Scientist: Our target is a DUF192 domain-containing protein from the Parcubacteria group, possibly just one domain of it, and the binder is a 64-residue minibinder.

The target sequence is MKWIWIILIMAGMFGFGYLFENKETKIADMQNLAGTYKIRGVPIDIEIADTDKERIKGLSGRKNLEENEGLLFVFDTEGYHGIWMKDMNFNIDIAWLDKNKKIIHIEKNVSPKTYPKVFYAFEEEKPILSLYVLETKSDFFEKANIKVGDLFEF

The starting binder is GWTDEELAAAVEKAKAKGLTPEEAIERIAEEVSFQGNGVKIIAEVYDLTEEEVVLAIRVVNKKQ

Predicted complex (target, then binder):
């Protein structure tokens, strides 16, 4: 039963050239979102991670972030998107955003020492779906007074 | 890290040994990540929802 799913997935991949043109256009549109934005009136320079490779890489191996830099993870579908600190060299703030670009969960001052712990978005004790994750240098969310419920237009 | 196939094999082996989802997660914690299908794979093998798997991961995280 499970390897039949693998076969079906592989068969679907042969039609991917067709979809790659559409995804390439969509990826180019997402790359156009990179740049300087404001959240709660505070400027932030956003990089985009919207491919599997970019999302897996994240900020791993990077020496530092500037105070107003952020990495925005853009996922293809809503899901329970976990974040870990594998190969990270500095503390970060993490926000999960829903499909409406509303901040639904925040983790502040997350240390590389937490690896292999995986962080997920929760509302009280229930995990919740996200479409985006924003990672910034630690203390950015406090300085910008960013809270759950805030809208980030990017 | 592990491929999805390697992770699935490890989770199947843990289930075959009678490990709970939490015990399997503890055993393979490095590979249960946002990198891919870890939550989905555990959910499929243990016949759980993805929500239940995330809750199991949270239980493991609190023990550490």
């Amino acid at each position: 039963m499970k390897w039949i799913w693998i076969i079906l997935i592989m068969a679907g991949m042969f039609g991917f050239g067709y979809l790659f043109e559409n995804k390439e256009t969509k990826i180019a549109d997402m790359q156009n979102l990179a740049g300087t934005y404001k959240i709660r009136g505070v400027p932030i320079d956003i990089e985009i991670a919207d491919t599997d490779k970019e999302r897996i890489k994240g900020l791993s191996g990077r020496k530092n972030l500037e105070e107003n830099e952020g990495l925005l993870f853009v996922f293809d579908t809503e899901g329970y998107h976990g974040i870990w600190m594998k190969d990270m060299n500095f503390n970060i703030d993490i926000a999960w955003l829903d499909k409406n670009k509303k901040i639904i969960h925040i983790e502040k001052n997350v240390s590389p020492k937490t690896y292999p712990k995986v962080f997920y978005a929760f509302e009280e004790e229930k995990p919740i779906l996200s479409l985006y994750v924003l990672e910034t240098k630690s203390d950015f969310f406090e300085k910008a007074n960013i809270k759950v419920g805030d809208l980030f237009e990017f | 890290g592990w491929t999805d196939e390697e992770l699935a094999a490890a989770v199947e082996k843990a289930k075959a040994k009678g490990l709970t989802p939490e015990e399997a997660i503890e055993r393979i914690a490095e590979e249960v990540s946002f990198q891919g299908n870890g939550v989905k794979i555990i959910a499929e093998v243990y016949d759980l929802t993805e929500e239940e798997v995330v809750l199991a991961i949270r239980v493991v995280n609190k023990k550490q």

What is the site like?

Colleague: Mostly loops, with aromatics such as the target's Tyr80, Trp84, Tyr120 and Phe122 near charged residues such as Glu125. Every structure and binding verdict here is a prediction from a modelled interface, not a measurement.

Scientist: Each step edits the binder's parent sequence, the best so far. Would p.Glu30Lys outcompete it?

Colleague: Plausibly not; they look evenly matched. Glu30, in the binder's second helix, rests against the target's Tyr115. Lysine loses that contact, which seems dispensable.

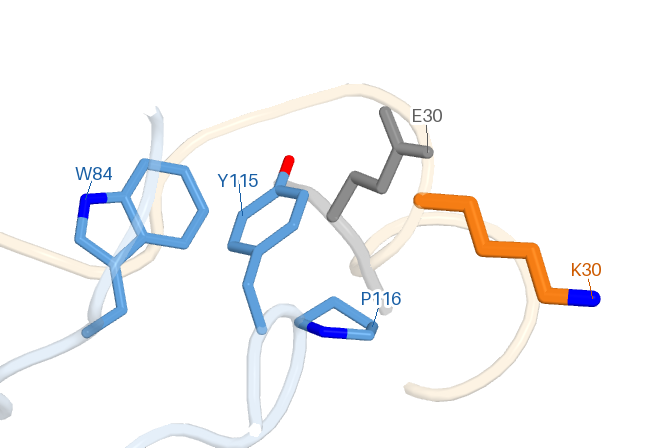
The p.Glu30Lys edit near the target's Trp84, Tyr115 and Pro116, with the old side chain gray, the new one orange and target residues blue. These views use one predicted model apiece and draw its polar contacts as dashes; the text follows the consensus of the predictions, so the two can differ.

Scientist: What is the net effect of p.Arg58His?

Colleague: None is predicted. Histidine, in the fourth helix, keeps arginine's contact with the target's Phe122 but loses its salt bridge to Glu125. The binder's Lys62 pairs with Glu125 instead, perhaps compensating.

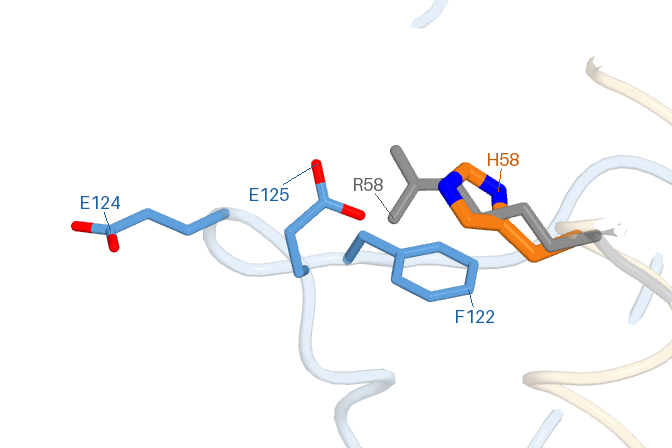
The p.Arg58His edit near the target's Phe122, Glu124 and Glu125.

Scientist: Tell me what p.Leu55Gly does to affinity.

Colleague: It lowers predicted affinity. Leu55, in the same helix, covers the target's Pro127, and the variant has no reliable placement. Glycine removes that nonpolar surface and may loosen the helix.

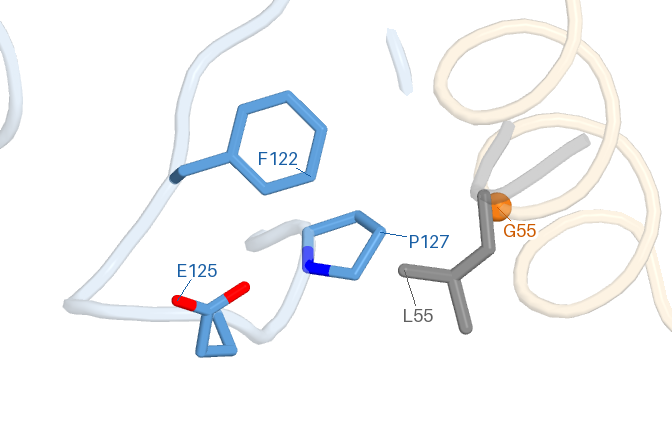
The p.Leu55Gly edit near the target's Phe122, Glu125 and Pro127.

Scientist: True or false: p.Glu12Asp, p.Leu55Val and p.Asn61His together would boost affinity.

Colleague: False; predicted affinity stays level, though the binder shifts. Position 12 stays off the interface, and valine still reaches the target's Pro127. His61 lies against the target's Lys117 and Val118, without asparagine's hydrogen bond to the Val118 backbone.

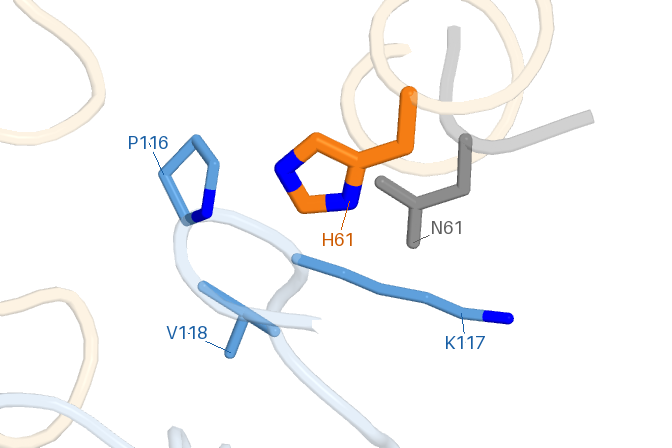
The p.Asn61His edit near the target's Pro116, Lys117 and Val118.

Scientist: Would p.Val32Pro, p.Val54Ile and p.Leu55Glu beat the parent sequence?

Colleague: No, plausibly that variant would lose badly, and its placement is uncertain. The binder's loop residue Val32 only grazes the target's Trp84, but Val54 nestles among Tyr80, Tyr120, Phe122 and Pro127. Isoleucine might crowd that spot, glutamate puts charge by Pro127, and proline constrains the loop. Any could be responsible.

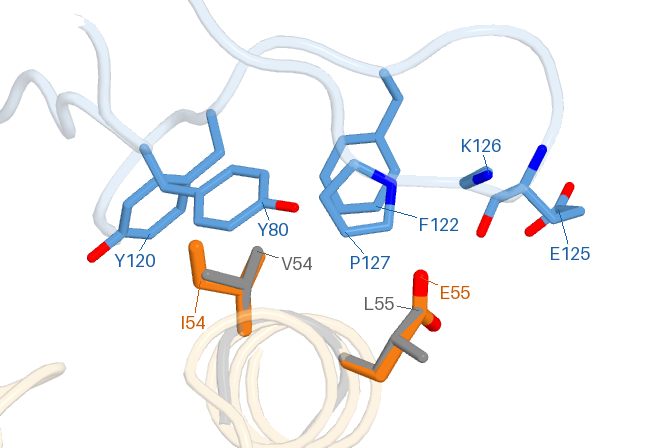
The p.Val54Ile and p.Leu55Glu edits, laid onto the earlier pose, near the target's Tyr80, Tyr120, Phe122, Glu125, Lys126 and Pro127.

Scientist: What is the net effect of p.Ala29Ser, p.Glu51Ser and p.Arg58Asn?

Colleague: No net effect is expected. Neither residue at 29 steadily touches the target. Ser51 keeps the target's Tyr80 but releases Lys126 and Pro127, while Asn58 keeps Phe122 without the salt bridge. The aromatic contacts may matter more than the charges.

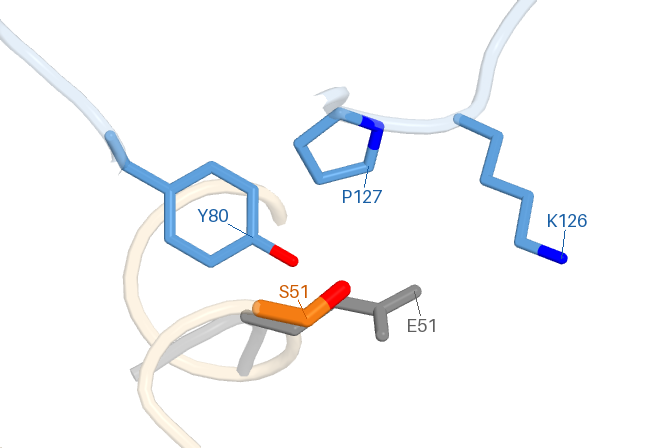
The p.Glu51Ser edit near the target's Tyr80, Lys126 and Pro127.

Scientist: What does p.Val39Leu do to affinity?

Colleague: It raises predicted affinity and enters the parent sequence. Valine, in the third helix, leans on the target's Tyr120, whereas leucine only brushes Tyr80 and Tyr120. That hardly explains the gain. The binder may settle differently, since its Ala29 now meets the target's Pro116 and its Glu30 backbone hydrogen-bonds to Tyr115.

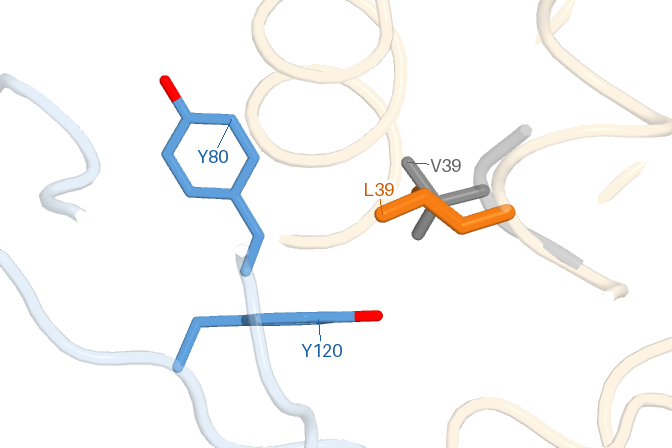
The p.Val39Leu edit near the target's Tyr80 and Tyr120.

Scientist: True or false: p.Phe34Ile, p.Glu51Gln and p.Ile57Leu would boost affinity.

Colleague: False; predicted affinity goes down. Gln51 and Leu57 keep their predecessors' partners. Loop position 34 trades contact with the target's Val118 for a backbone hydrogen bond to Tyr120. The binder's second helix also loses Pro116 and its bond to Tyr115, which may account for the drop.

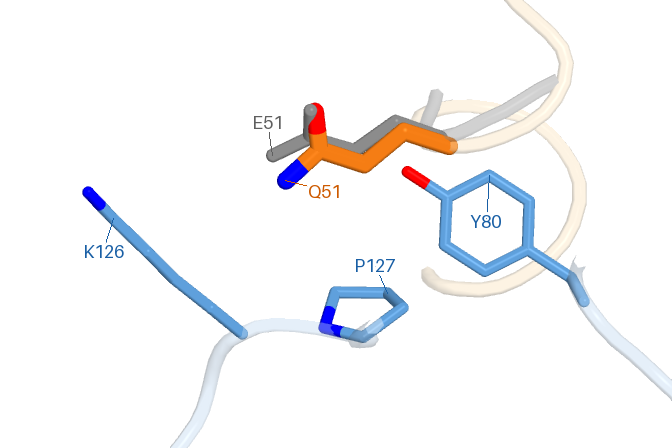
The p.Glu51Gln edit near the target's Tyr80, Lys126 and Pro127, with the old binder laid onto the new pose.

Scientist: Would p.Leu39Trp, p.Val54Phe and p.Arg58Tyr outcompete the parent sequence?

Colleague: No, they are predicted to lose heavily, with no dependable binding arrangement. The binder's Leu39 and Val54 both face the target's Tyr80 and Tyr120, where large rings may not fit. Tyrosine also cannot make Arg58's salt bridge to Glu125.

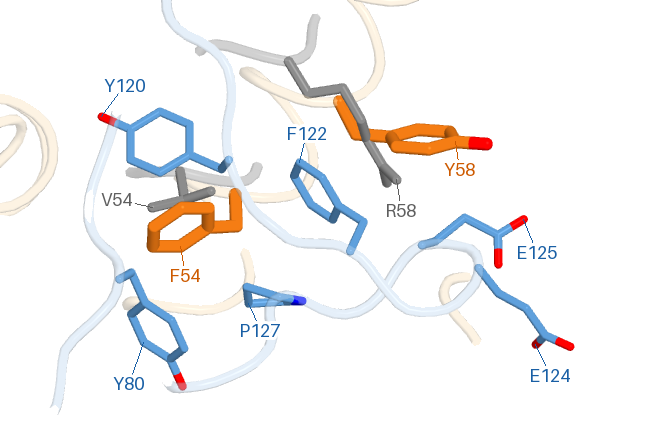
The p.Val54Phe and p.Arg58Tyr edits near the target's Tyr80, Tyr120, Phe122, Glu124, Glu125 and Pro127.

Scientist: What is the net effect of p.Val32Ile, p.Ser33Asn and p.Phe34Pro?

Colleague: A large predicted gain, and all are carried forward. Ile32 lightly touches the target's Trp84 and Val118. Asn33 lies against Trp84, where serine only skimmed Ile56. Pro34 contacts Gly82, Ile83, Trp84 and Val118, where phenylalanine in the parent sequence held just Val118. The binder's Gln35 now reaches the target's Arg55, Ile56 and Phe75. Proline may stiffen the loop in a fitting shape, but the edits share the credit.

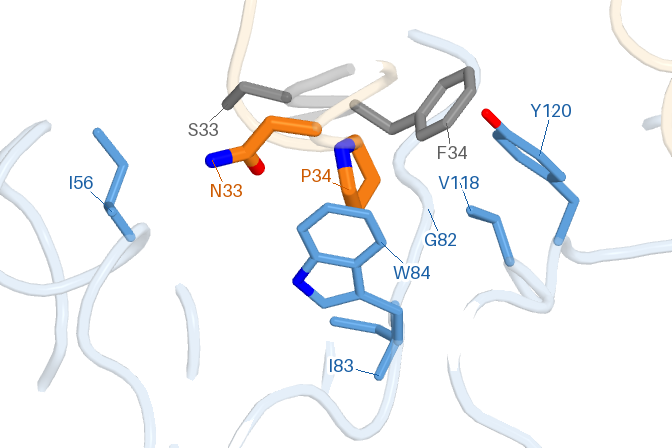
The p.Phe34Pro and p.Ser33Asn edits near the target's Ile56, Gly82, Ile83, Trp84, Val118 and Tyr120.

Scientist: Tell me what p.Leu55Trp does to affinity.

Colleague: It leaves predicted affinity unchanged. Tryptophan lies against the target's Glu125 instead of Pro127, so one contact may substitute for the other.

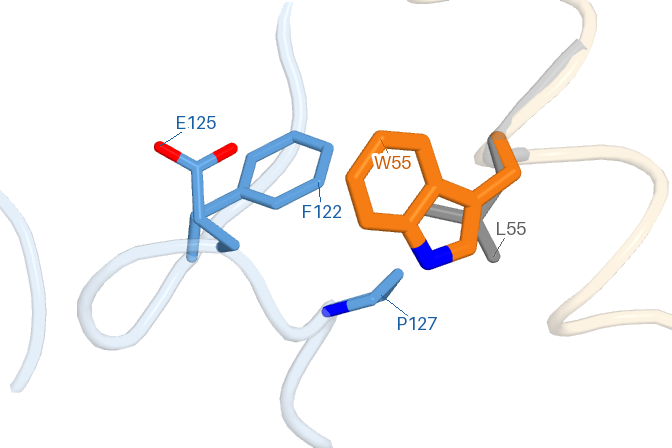
The p.Leu55Trp edit near the target's Phe122, Glu125 and Pro127.

Scientist: True or false: p.Ala29Glu, p.Asn33Met and p.Leu39Phe would boost affinity.

Colleague: False; predicted affinity falls sharply, and the docking becomes uncertain. The original residues sit against the target's Pro116, Trp84 and Tyr120, respectively. Each replacement is larger, so crowding is plausible, though I cannot say where.

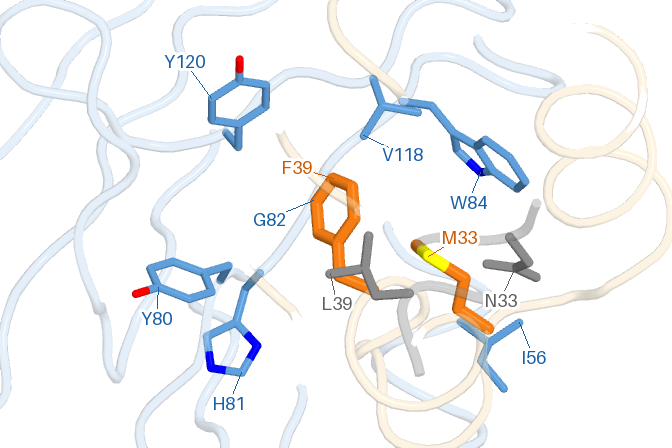
The p.Leu39Phe and p.Asn33Met edits near the target's Ile56, Tyr80, His81, Gly82, Trp84, Val118 and Tyr120.

Scientist: Would p.Gln35Ile outcompete the parent sequence?

Colleague: Plausibly not; it looks like a tie. Isoleucine keeps the target's Arg55, Ile56 and Phe75 but cannot make glutamine's hydrogen bond to the Gly82 backbone. Nonpolar contact may make up the difference.

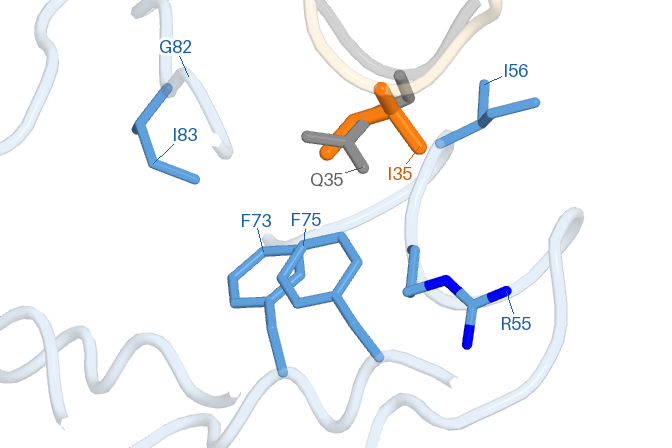
The p.Gln35Ile edit near the target's Arg55, Ile56, Phe73, Phe75, Gly82 and Ile83.

Scientist: What is the net effect of p.Glu30Phe?

Colleague: None is predicted. Both residues touch the target's Tyr115 and Pro116. The variant adds a hydrogen bond to Tyr115 through its backbone, with no evident benefit.

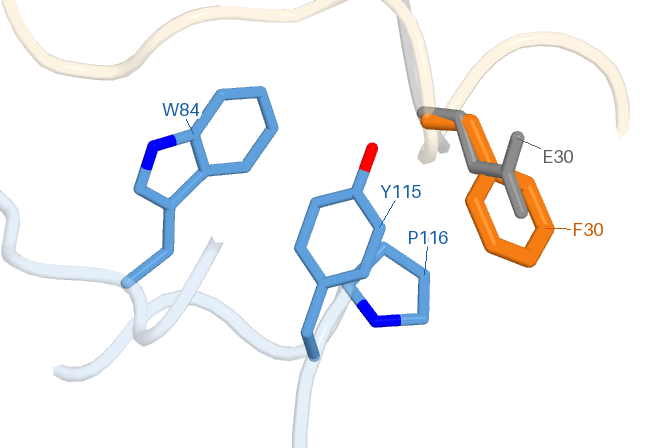
The p.Glu30Phe edit near the target's Trp84, Tyr115 and Pro116.

Scientist: What does p.Ala29Thr do to affinity?

Colleague: Predicted affinity holds steady. Threonine seems small enough to keep alanine's place against the target's Pro116, although the binder's Pro34 slips off Ile83.

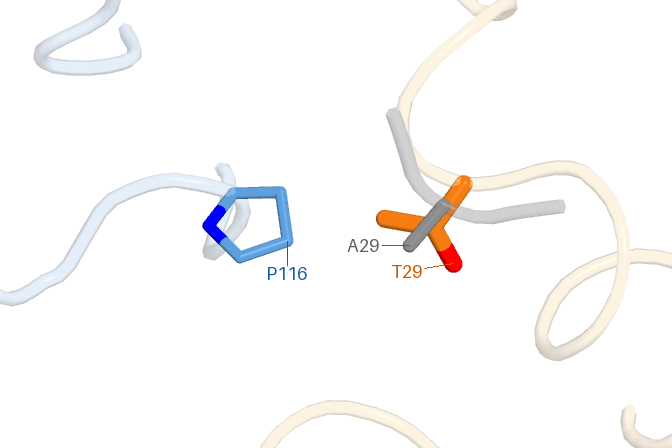
The p.Ala29Thr edit near the target's Pro116.

Scientist: True or false: p.Glu30Asp, p.Leu55Lys and p.Ile57Gln would boost affinity.

Colleague: False; predicted affinity drops steeply. The shorter Asp30 loses the target's Tyr115 and Pro116, and Lys55 loses Pro127. Gln57 keeps Tyr120 and adds Phe122, but sets a polar group among aromatics. Reduced nonpolar contact is a plausible shared cause.

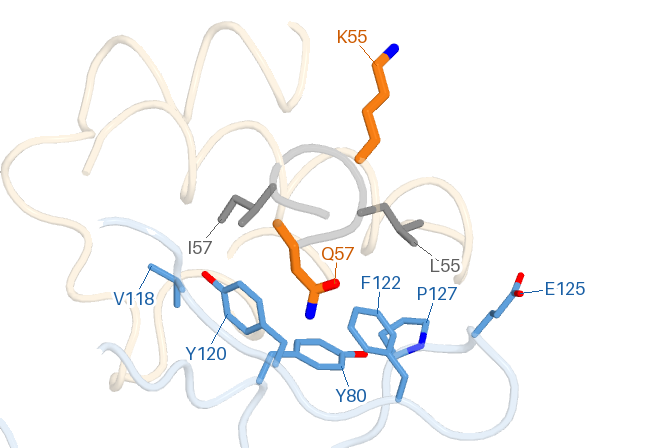
The p.Ile57Gln and p.Leu55Lys edits near the target's Tyr80, Val118, Tyr120, Phe122, Glu125 and Pro127.

Scientist: Would p.Pro34Glu beat the parent sequence?

Colleague: No, plausibly it would lose by a wide margin, with no trustworthy placement. Glutamate likely frees the loop and brings charge to the nonpolar patch proline covers, around the target's Ile83, Trp84 and Val118.

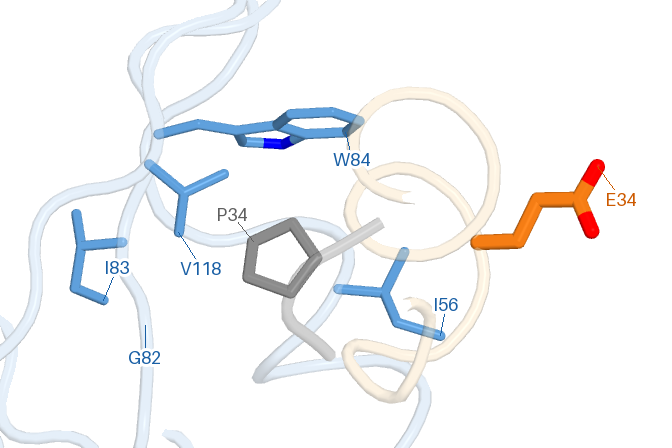
The p.Pro34Glu edit, laid onto the earlier pose, near the target's Ile56, Gly82, Ile83, Trp84 and Val118.

Scientist: What is the net effect of p.Lys17Glu, p.Gly36Glu and p.Arg58His?

Colleague: A net gain in predicted binding, so all are kept. Position 17 stays off the interface. Glu36 reaches the target's Ile56, which glycine did not. His58 keeps Phe122 and hydrogen-bonds to Glu125, replacing arginine's salt bridge and its bond to the Glu124 backbone. That edit alone was neutral in an earlier parent sequence, so Glu36 may contribute, but nothing isolates it.

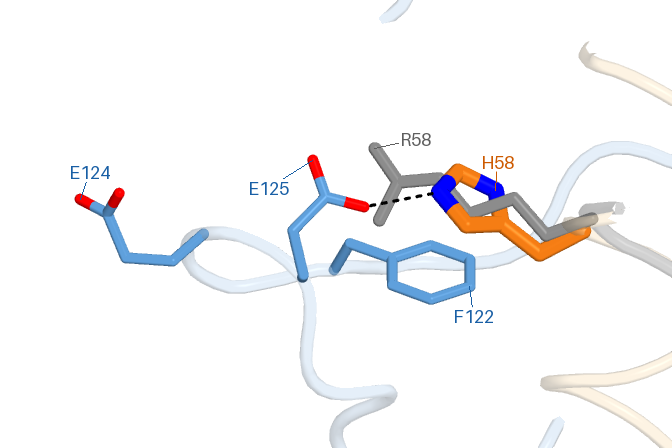
The p.Arg58His edit near the target's Phe122, Glu124 and Glu125.

Scientist: Which design is best overall?

Colleague: This latest one, predicted to bind far better than the start, with a confidently modelled interface. It carries p.Lys17Glu, p.Val32Ile, p.Ser33Asn, p.Phe34Pro, p.Gly36Glu, p.Val39Leu and p.Arg58His.

Its sequence is GWTDEELAAAVEKAKAEGLTPEEAIERIAEEINPQENGLKIIAEVYDLTEEEVVLAIHVVNKKQ

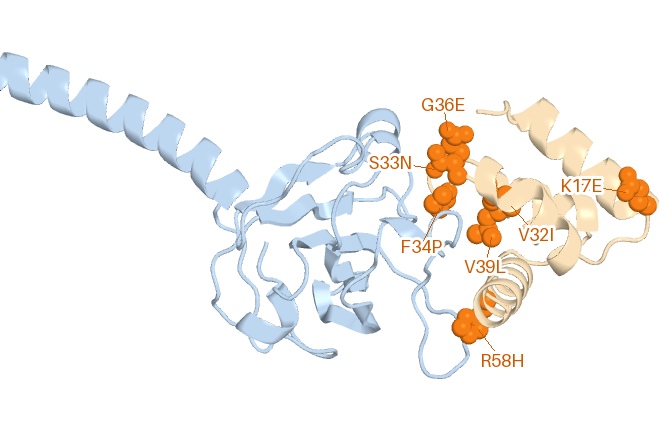
The whole final complex, with the target pale blue, the binder pale orange and side chains that differ from the start as orange spheres.

Scientist: So what does this target want from a binder?

Colleague: The predictions favor a close-fitting loop and a helix with nonpolar contacts. In the binder's loop, that means Pro34 against the target's Trp84 and Val118, flanked by Asn33, glutamine or isoleucine at 35, and Glu36 by Ile56. In the fourth helix, they favor compact Val54 among the target's aromatics, a nonpolar residue at 55 near Pro127, and Ile57 against Tyr120. Leucine suits 39, small residues suit 29, and 30 and 58 tolerate variety.

They disfavor glutamate at 34 and glycine at 55. Large rings at 39 or 54 and charge at 55 also look risky, though those appear only alongside other edits.